# Editing a nanobody against a Povalibacter surface antigen

The target, a surface antigen from Povalibacter: MNTRVLLSALAMSTVLLSSGASAAGLGFLKNSPLYYFTQADMKLMNEAARAVLDAPEPHGQREWKNPKTGYSGKVESLGNFRSADGETCRKLKLWNQAKGIESESVFPVCKTEKGDWQLASGKELTKV

The starting nanobody, numbered sequentially along its chain: QVQLVESGGGLVQAGGSLRLSCAASGRTSSIYEMGWFRQAPGKEREFVAAISRSGGDTYYADSVKGRFTISRDNAKNTVYLQMNSLKPEDTAVYYCAALGIGSDSSGLPNILLYWGQGTQVTVSS

This is the structural model for those sequences.
């Protein structure tokens, strides 16, 4: 099996496969723990993402857990990158779990001139 | 903020086809992935299909593979679900969903899941 288009996506209904370029994964919405997250879970996840992006170290990480729901996750920066336009970028790896379902996804984000982080999907990013 | 509006639902005989549309408006540049879920009476909402922002990656529930096709028109910020060979088991309210990665007022990332209001699909036998 293979497994290397996405980092381990455990506990989603196991759909792995193939040998396509980037088409082998489950996506973010299919069997996503986010479907079950309450507003409090979403807030904890977003606070962890913000802490990782605010931190100066290029490989920061932060776990979160909601004791009320039992749901949890982890956010990790996979380093500093630069876009072809010169933007400062990071790739965030998010792992989340709820109700026996886990997912793991990588989101490239770049900082605009105004200071906002925006999705950088489809941009070519070079590791710094 | 992102708003999602579905259209294209209706009544159709088994074996027929429908095309659903989901138009996104607002801060659509923040959308990472869009897709469709459905909920039949008395059942939990279930995943149907999703498509990445670039359109290069598509995902389907096993129950609809080969019959349903998701696509997008980026100029219109609209995602389509072409549903062919419809079965009575496809009867449900169909909801559009979008995963967005925008910024809060402080400029930091904010991951959000948006939902439309739903459109009814009824497949008669």
């Amino acid at each position: 099996m293979n497994t290397r288009v996405l980092l381990s996506a455990l506990a989603m209904s196991t759909v792995l496969l193939s040998s396509g370029a980037s088409a082998a994964g489950l996506g973010f919405l299919k069997n996503s723990p986010l479907y079950y997250f309450t507003q409090a879970d979403m807030k904890l996840m977003n606070e962890a993402a913000r802490a990782v992006l605010d931190a100066p170290e290029p490989h920061g990480q932060r776990e979160w857990k909601n004791p009320k729901t039992g749901y949890s996750g982890k956010v990790e920066s996979l380093g500093n990158f630069r876009s072809a336009d010169g933007e400062t970028c990071r790739k965030l790896k998010l792992w989340n779990q709820a109700k026996g379902i886990e997912s793991e996804s990588v989101f490239p984000v770049c900082k605009t001139e105004k200071g906002d982080w925006q999705l950088a999907s489809g941009k070519e990013l070079t590791k710094v | 903020q992102v708003q999602l509006v579905e259209s294209g639902g209706g009544l159709v005989q088994a074996g027929g086809s429908l095309r659903l549309s989901c138009a996104a408006s607002g801060r659509t540049s923040s959308i990472y992935e869009m897709g469709w879920f459905r909920q039949a009476p008395g059942k939990e909402r279930e995943f149907v299909a999703a498509i990445s922002r670039s359109g290069g990656d598509t995902y389907y529930a096993d129950s609809v593979k080969g019959r349903f096709t998701i696509s997008r028109d980026n100029a219109k910020n609209t995602v389509y679900l072409q549903m062919n060979s419809l079965k009575p088991e496809d009867t449900a309210v169909y909801y559009c969903a979008a995963l967005g990665i925008g910024s809060d007022s402080s400029g930091l990332p904010n991951i959000l899941l948006y939902w439309g209001q739903g459109t009814q699909v009824t497949v008669s036998s």

All structures and changes in binding described here come from computer prediction, not from laboratory measurement.

Trial 1. The binder receives Tyr32Met and Glu33Leu in CDR1. Tyr32 rests against target Phe107 and Leu119, while Glu33 lies along target Gly27, Phe28 and Leu29, hydrogen bonding to the backbone of Phe28 and Leu29. The variant underperforms the starting design in silico, so that design remains the parent sequence, the running best on which edits are made. Met32 keeps the same partners, but Leu33 touches target Leu26 and Phe28 without hydrogen bonding, and the binder shifts. The lost bonds are a likely cause, although the two edits cannot be separated.

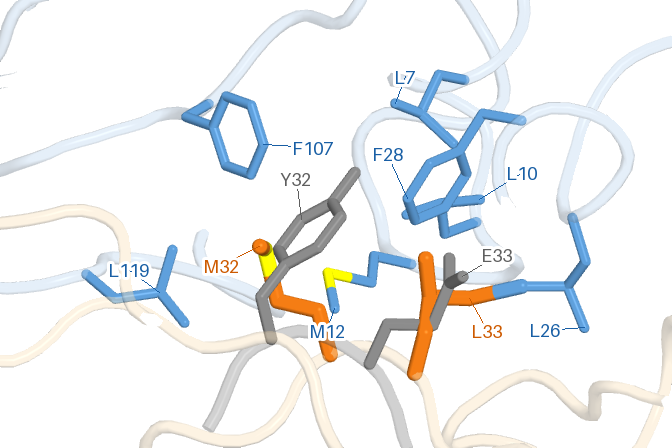
Tyr32Met and Glu33Leu near target Leu26, Phe28, Phe107 and Leu119, with old side chains gray, new ones orange and target residues blue. The close-ups each come from a single predicted structure, whose polar contacts are dashed; the text goes by what most predictions agree on, which may be fewer bonds.

Trial 2. Asn110Leu replaces a CDR3 side chain that hydrogen bonds to target Asn46. In silico, this edit outperforms the parent sequence by a wide margin, and it is carried forward. Leu110 bonds to Asn46 through its backbone and lays its side chain against Leu53 on the target helix. Binder Arg27 and Ser103 gain hydrogen bonds to the target strand around Gln118, while binder Asp104 loses its salt bridge to target Arg50. Covering nonpolar helix surface probably matters more here than offering a polar side chain.

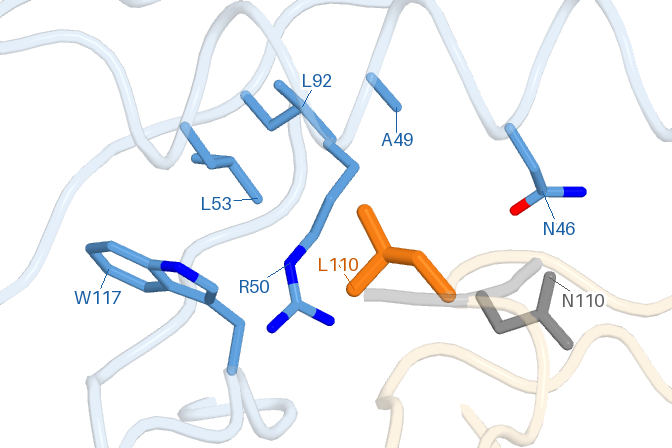
Asn110Leu among target Asn46, Ala49, Arg50, Leu53 and Trp117.

Trial 3. Leu99Phe and Pro109Gly are made together in CDR3. Leu99 contacts target Phe28 and Phe107, and Pro109 sits against target Asn46. The pair outperforms the parent sequence in silico, and both edits are kept. Phe99 retains the old contacts and also reaches target Leu29 and Leu34, while the Gly109 backbone hydrogen bonds to target Arg50. The ring may fill the hydrophobic patch more fully, and glycine may let the loop relax, but neither can be credited alone.

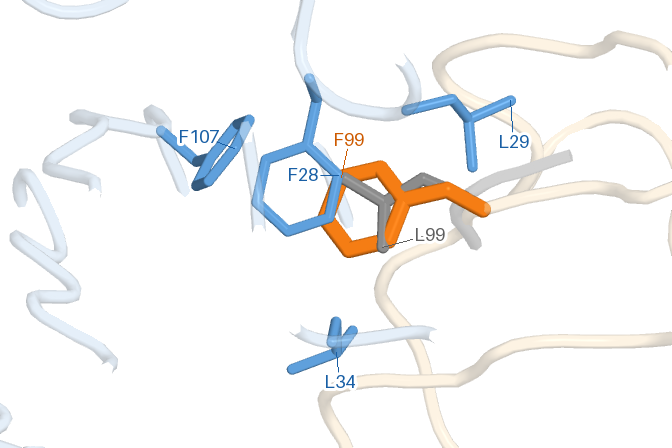
Leu99Phe beside target Phe28, Leu29, Leu34 and Phe107.

Trial 4. The edits are Asp57Ser in CDR2 and Ile111Phe in CDR3. Asp57 has no lasting contact with the target, whereas Ile111 touches target Met45 and Leu94 and bonds through its backbone to Asn46. This design outperforms the parent sequence in silico and takes its place. Phe111 preserves those interactions and adds target Ala49, Leu92 and Phe107, while Ser57 still has no steady partner. Better filling of the space between the target's helix and strands is the likelier explanation, though the trial does not isolate it.

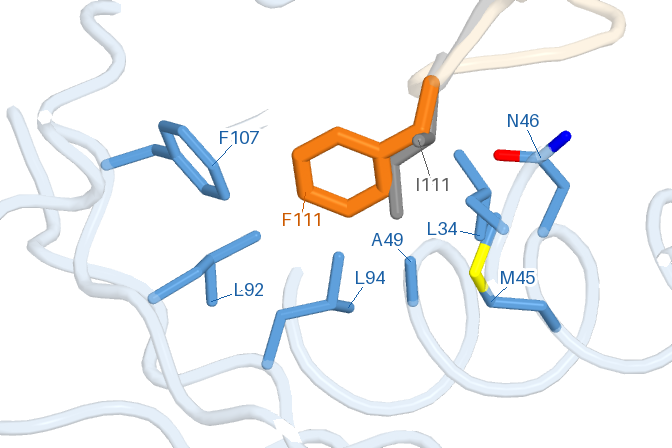
Ile111Phe with target Met45, Asn46, Ala49, Leu92, Leu94 and Phe107.

Trial 5. Arg27Tyr changes a CDR1 residue that hydrogen bonds to target Gln118. The edit underperforms in silico and is dropped. Tyr27 still bonds to Gln118, but binder Ser103 no longer does, and binder Tyr59 leaves target Lys30. Binder Ile101 meanwhile gains a backbone bond to target Leu119, so the contacts give no clear explanation.

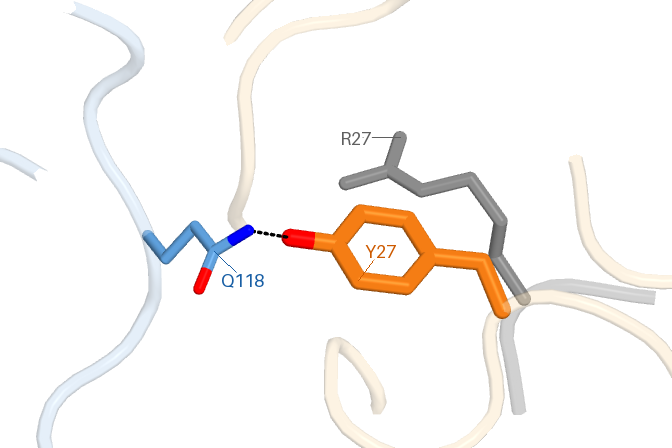
Arg27Tyr next to target Gln118.

Trial 6. The binder takes Glu33Lys and Leu110Trp. Glu33 holds the backbone of target Phe28 and Leu29, and Leu110 now lies against target Leu53 and Trp117. The combination underperforms severely in silico, leaving the parent sequence in place. The binder cannot be placed reliably, so there are no new contacts to interpret. Lysine may be unsuited to the backbone groups that glutamate engages, tryptophan may be too bulky, or both.

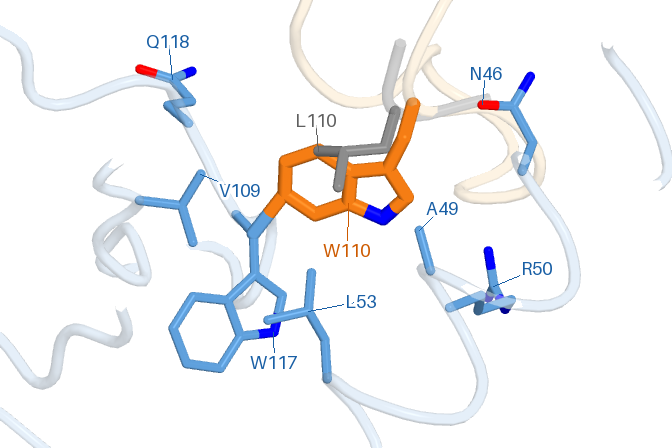
Leu110Trp near target Asn46, Arg50, Leu53 and Trp117.

Trial 7. Ser57Met is paired with Phe111His in the binder. Ser57 has no regular partner, while Phe111 nestles among target Met45, Ala49, Leu92, Leu94 and Phe107. In silico the variant greatly underperforms the parent sequence and is set aside. Its position on the target is too uncertain to assign contacts. Burying a polar histidine ring in a hydrophobic pocket is plausibly costly, though methionine may also contribute.

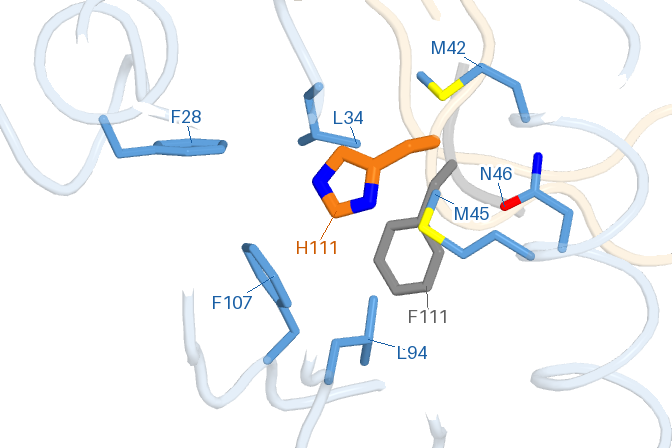
Phe111His near target Met42, Met45, Asn46, Leu94 and Phe107.

Trial 8. Tyr59Ser alters a CDR2 residue that covers target Leu26, Gly27 and Lys30. It underperforms in silico, and tyrosine stays. Ser59 only grazes Gly27 and Lys30, and the salt bridge from binder Glu44 to target Lys99 disappears. Serine is probably too short to cover this stretch as the ring does.

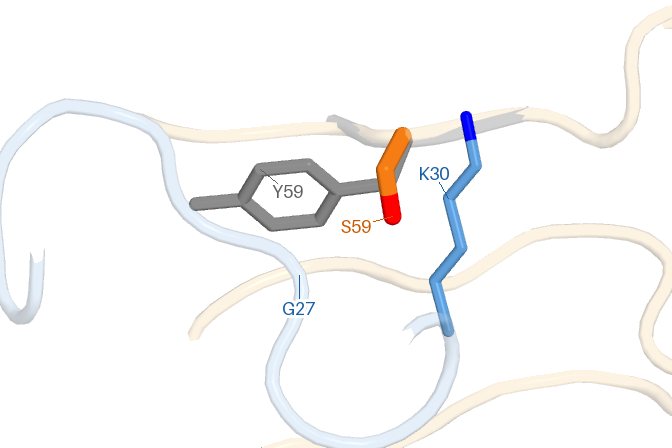
Tyr59Ser beside target Gly27 and Lys30, with the old binder laid onto the new pose.

Trial 9. Ile101Leu and Gly102Ser change neighbors in CDR3. Ile101 contacts target Phe107 and Leu119, and Gly102 brushes target Trp117 and Gln118. The pair underperforms by a wide margin in silico and is not kept. Leu101 has the same partners, Ser102 lightly touches Trp117, and binder Ser103 loses its backbone bond to Gln118. These modest changes do not explain so large a drop, though the loop may depend on isoleucine's shape or glycine's flexibility.

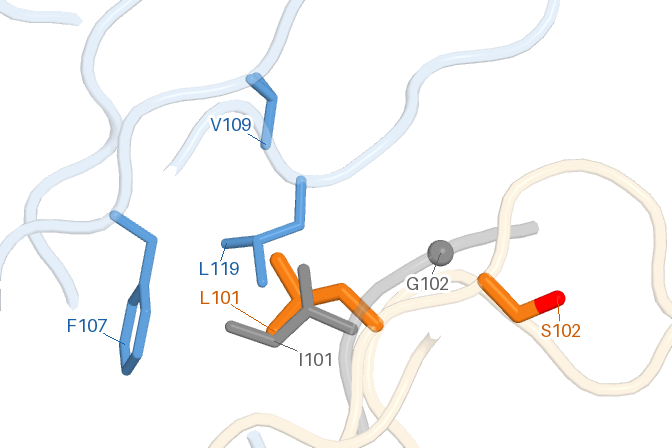
Ile101Leu and Gly102Ser near target Phe107, Val109 and Leu119, with the old binder superimposed on the new pose.

Trial 10. The CDR3 edits are Leu110His and Phe111Gly. Leu110 meets target Leu53 and Trp117, Phe111 occupies the pocket around target Met45 and Leu94, and both bond through their backbones to target Asn46. This variant heavily underperforms in silico, and the parent sequence stands. No dependable arrangement of the complex emerges. Removing adjacent hydrophobic anchors probably unseats the loop, although each edit's share is unknown.

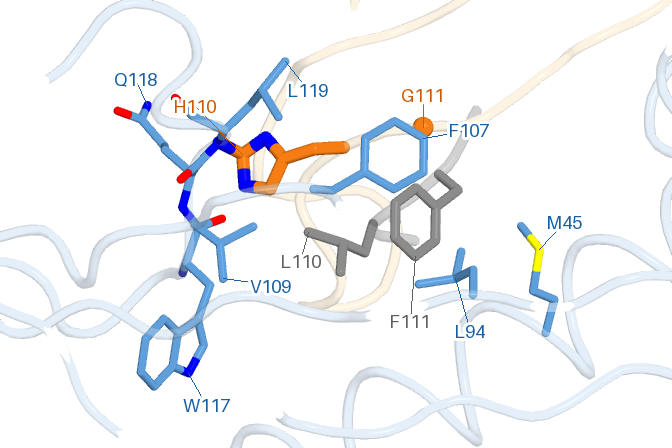
Leu110His and Phe111Gly with target Met45, Leu94, Phe107 and Trp117.

Trial 11. Glu33Ala is made alone, at the CDR1 residue that hydrogen bonds to the backbone of target Phe28 and Leu29. In silico it underperforms sharply and is discarded. Ala33 makes only glancing contact with target Leu26 and Leu29. Binder Phe37 also loses Leu29, and binder Tyr60 loses its backbone bond to target Lys30, although binder Asp62 gains a salt bridge there. The glutamate's hydrogen bonds appear to position this whole target segment against the nanobody.

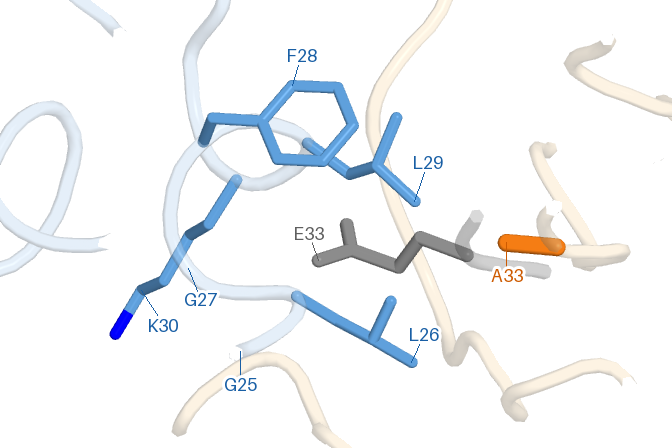
Glu33Ala along target residues Gly25 to Lys30.

Trial 12. Ala97Ile and Phe99Gly are introduced in CDR3. Ala97 just reaches target Leu29, while Phe99 presses against target Phe28, Leu34 and Phe107. The design greatly underperforms the parent sequence in silico, so neither edit is retained. Ile97 makes fuller contact with Leu29, but Gly99 has no stable partner, and binder Glu33 loses its bond to the Leu29 backbone. The gap left by the ring likely outweighs anything isoleucine adds, though isoleucine could itself crowd the site.

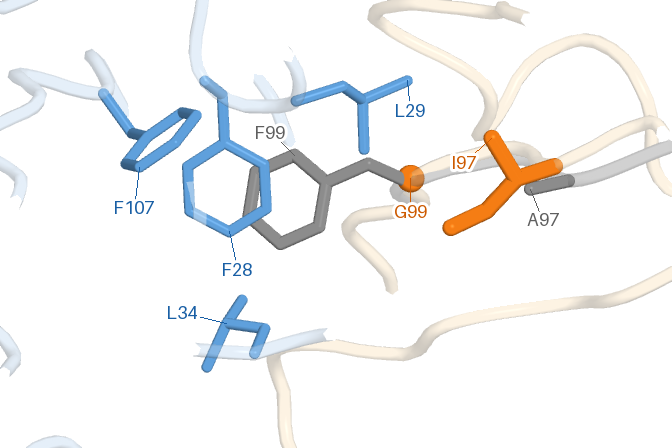
Ala97Ile and Phe99Gly near target Phe28, Leu29, Leu34 and Phe107.

Trial 13. Glu33Gln puts a neutral amide in place of the binder carboxylate that engages the backbone of target Phe28 and Leu29. The edit underperforms by a large margin in silico, and glutamate remains. Gln33 keeps its contact and bond with Leu29 but loses target Gly27 and Phe28. Since the two side chains are similar in size, the site probably favors a charged group whose oxygens can both accept hydrogen bonds from backbone NH groups. Leucine, lysine and alanine also lack this feature.

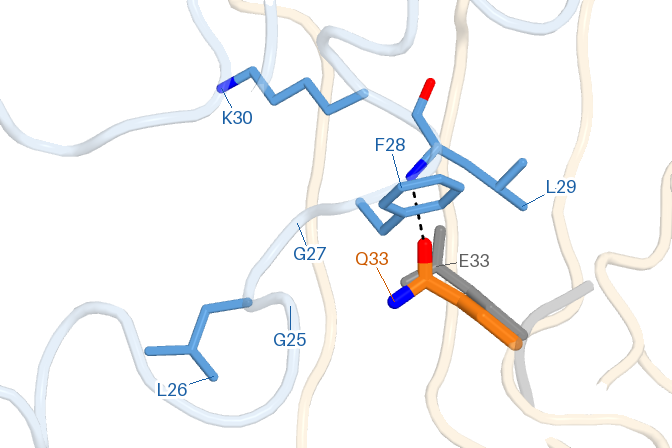
Glu33Gln along target residues Gly25 to Lys30.

Trial 14. Ser103Asn accompanies Leu110Asp in CDR3. Ser103 touches target Asp116 and bonds through its backbone to Trp117 and Gln118, while Leu110 rests on target Leu53 and Trp117. In silico, the pair underperforms severely and is dropped. Asn103 hydrogen bonds to Asp116, and Asp110 forms a salt bridge with target Arg50, but leucine's nonpolar contacts and its backbone bond to target Asn46 are gone. The new polar interactions apparently fail to repay that loss, though either edit could contribute.

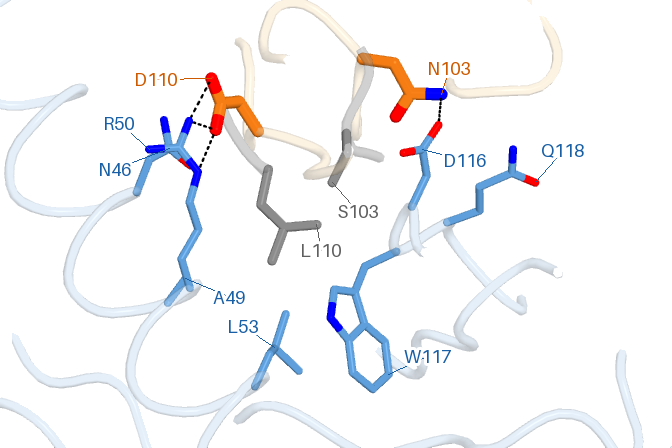
Ser103Asn and Leu110Asp among target Asn46, Arg50, Leu53, Asp116 and Trp117.

Trial 15. Gly107Asp adds an acidic side chain at a CDR3 position that only skims target Arg50. The variant performs about level with the parent sequence in silico and is not adopted. Asp107 finds no lasting partner, binder Asp104 comes near the like-charged target Asp116, and binder Ser103 loses its bond to target Gln118. The position probably tolerates the change because it lies at the edge of the interface.

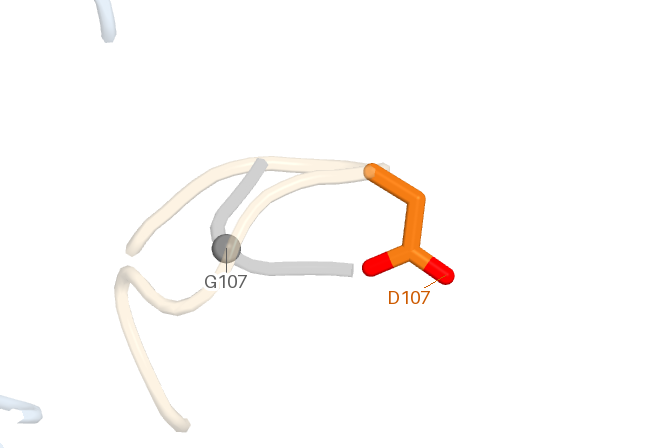
Gly107Asp, with the old binder laid onto the new pose and no target residue close enough to draw.

The best design overall comes from trial 4. It carries Asp57Ser, Leu99Phe, Pro109Gly, Asn110Leu and Ile111Phe, far outperforms the starting design in silico, and has a confidently predicted interface.

Its sequence is: QVQLVESGGGLVQAGGSLRLSCAASGRTSSIYEMGWFRQAPGKEREFVAAISRSGGSTYYADSVKGRFTISRDNAKNTVYLQMNSLKPEDTAVYYCAAFGIGSDSSGLGLFLLYWGQGTQVTVSS

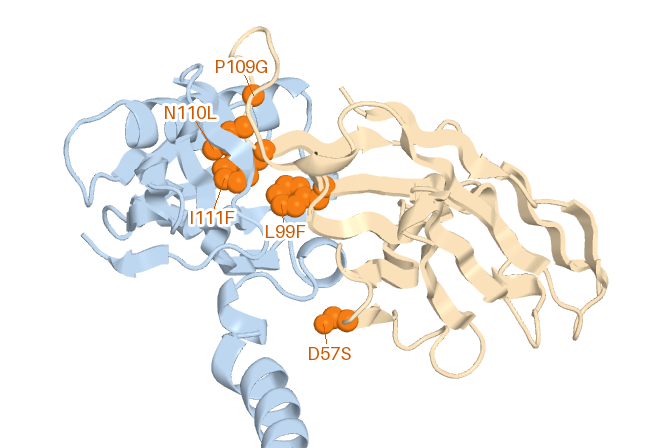
The final complex, with the target pale blue, the binder pale orange and the side chains that differ from the start as orange spheres.

Against this target, the predictions favor hydrophobic anchors in CDR3. Binder position 110 suits leucine, which covers target Leu53 and Trp117 and is the only gain traced to a single edit. Phenylalanine is favored at binder position 111, between target Met45, Ala49, Leu92, Leu94 and Phe107, and at binder position 99, against target Phe28, Leu34 and Phe107, although both preferences rest on paired edits.

The predictions also favor keeping binder Glu33 to hold the backbone of target Phe28 and Leu29, with the ring of binder Tyr59 nearby. Binder Ile101, Gly102 and Ser103 are best left as they are along the target strand from Asp116 to Leu119, as is binder Arg27. The changes to avoid, because predicted binding falls in designs that contain them, are removing the carboxylate at binder position 33, trimming the aromatic anchors, placing histidine at 111, and putting a polar, charged or very bulky side chain at 110.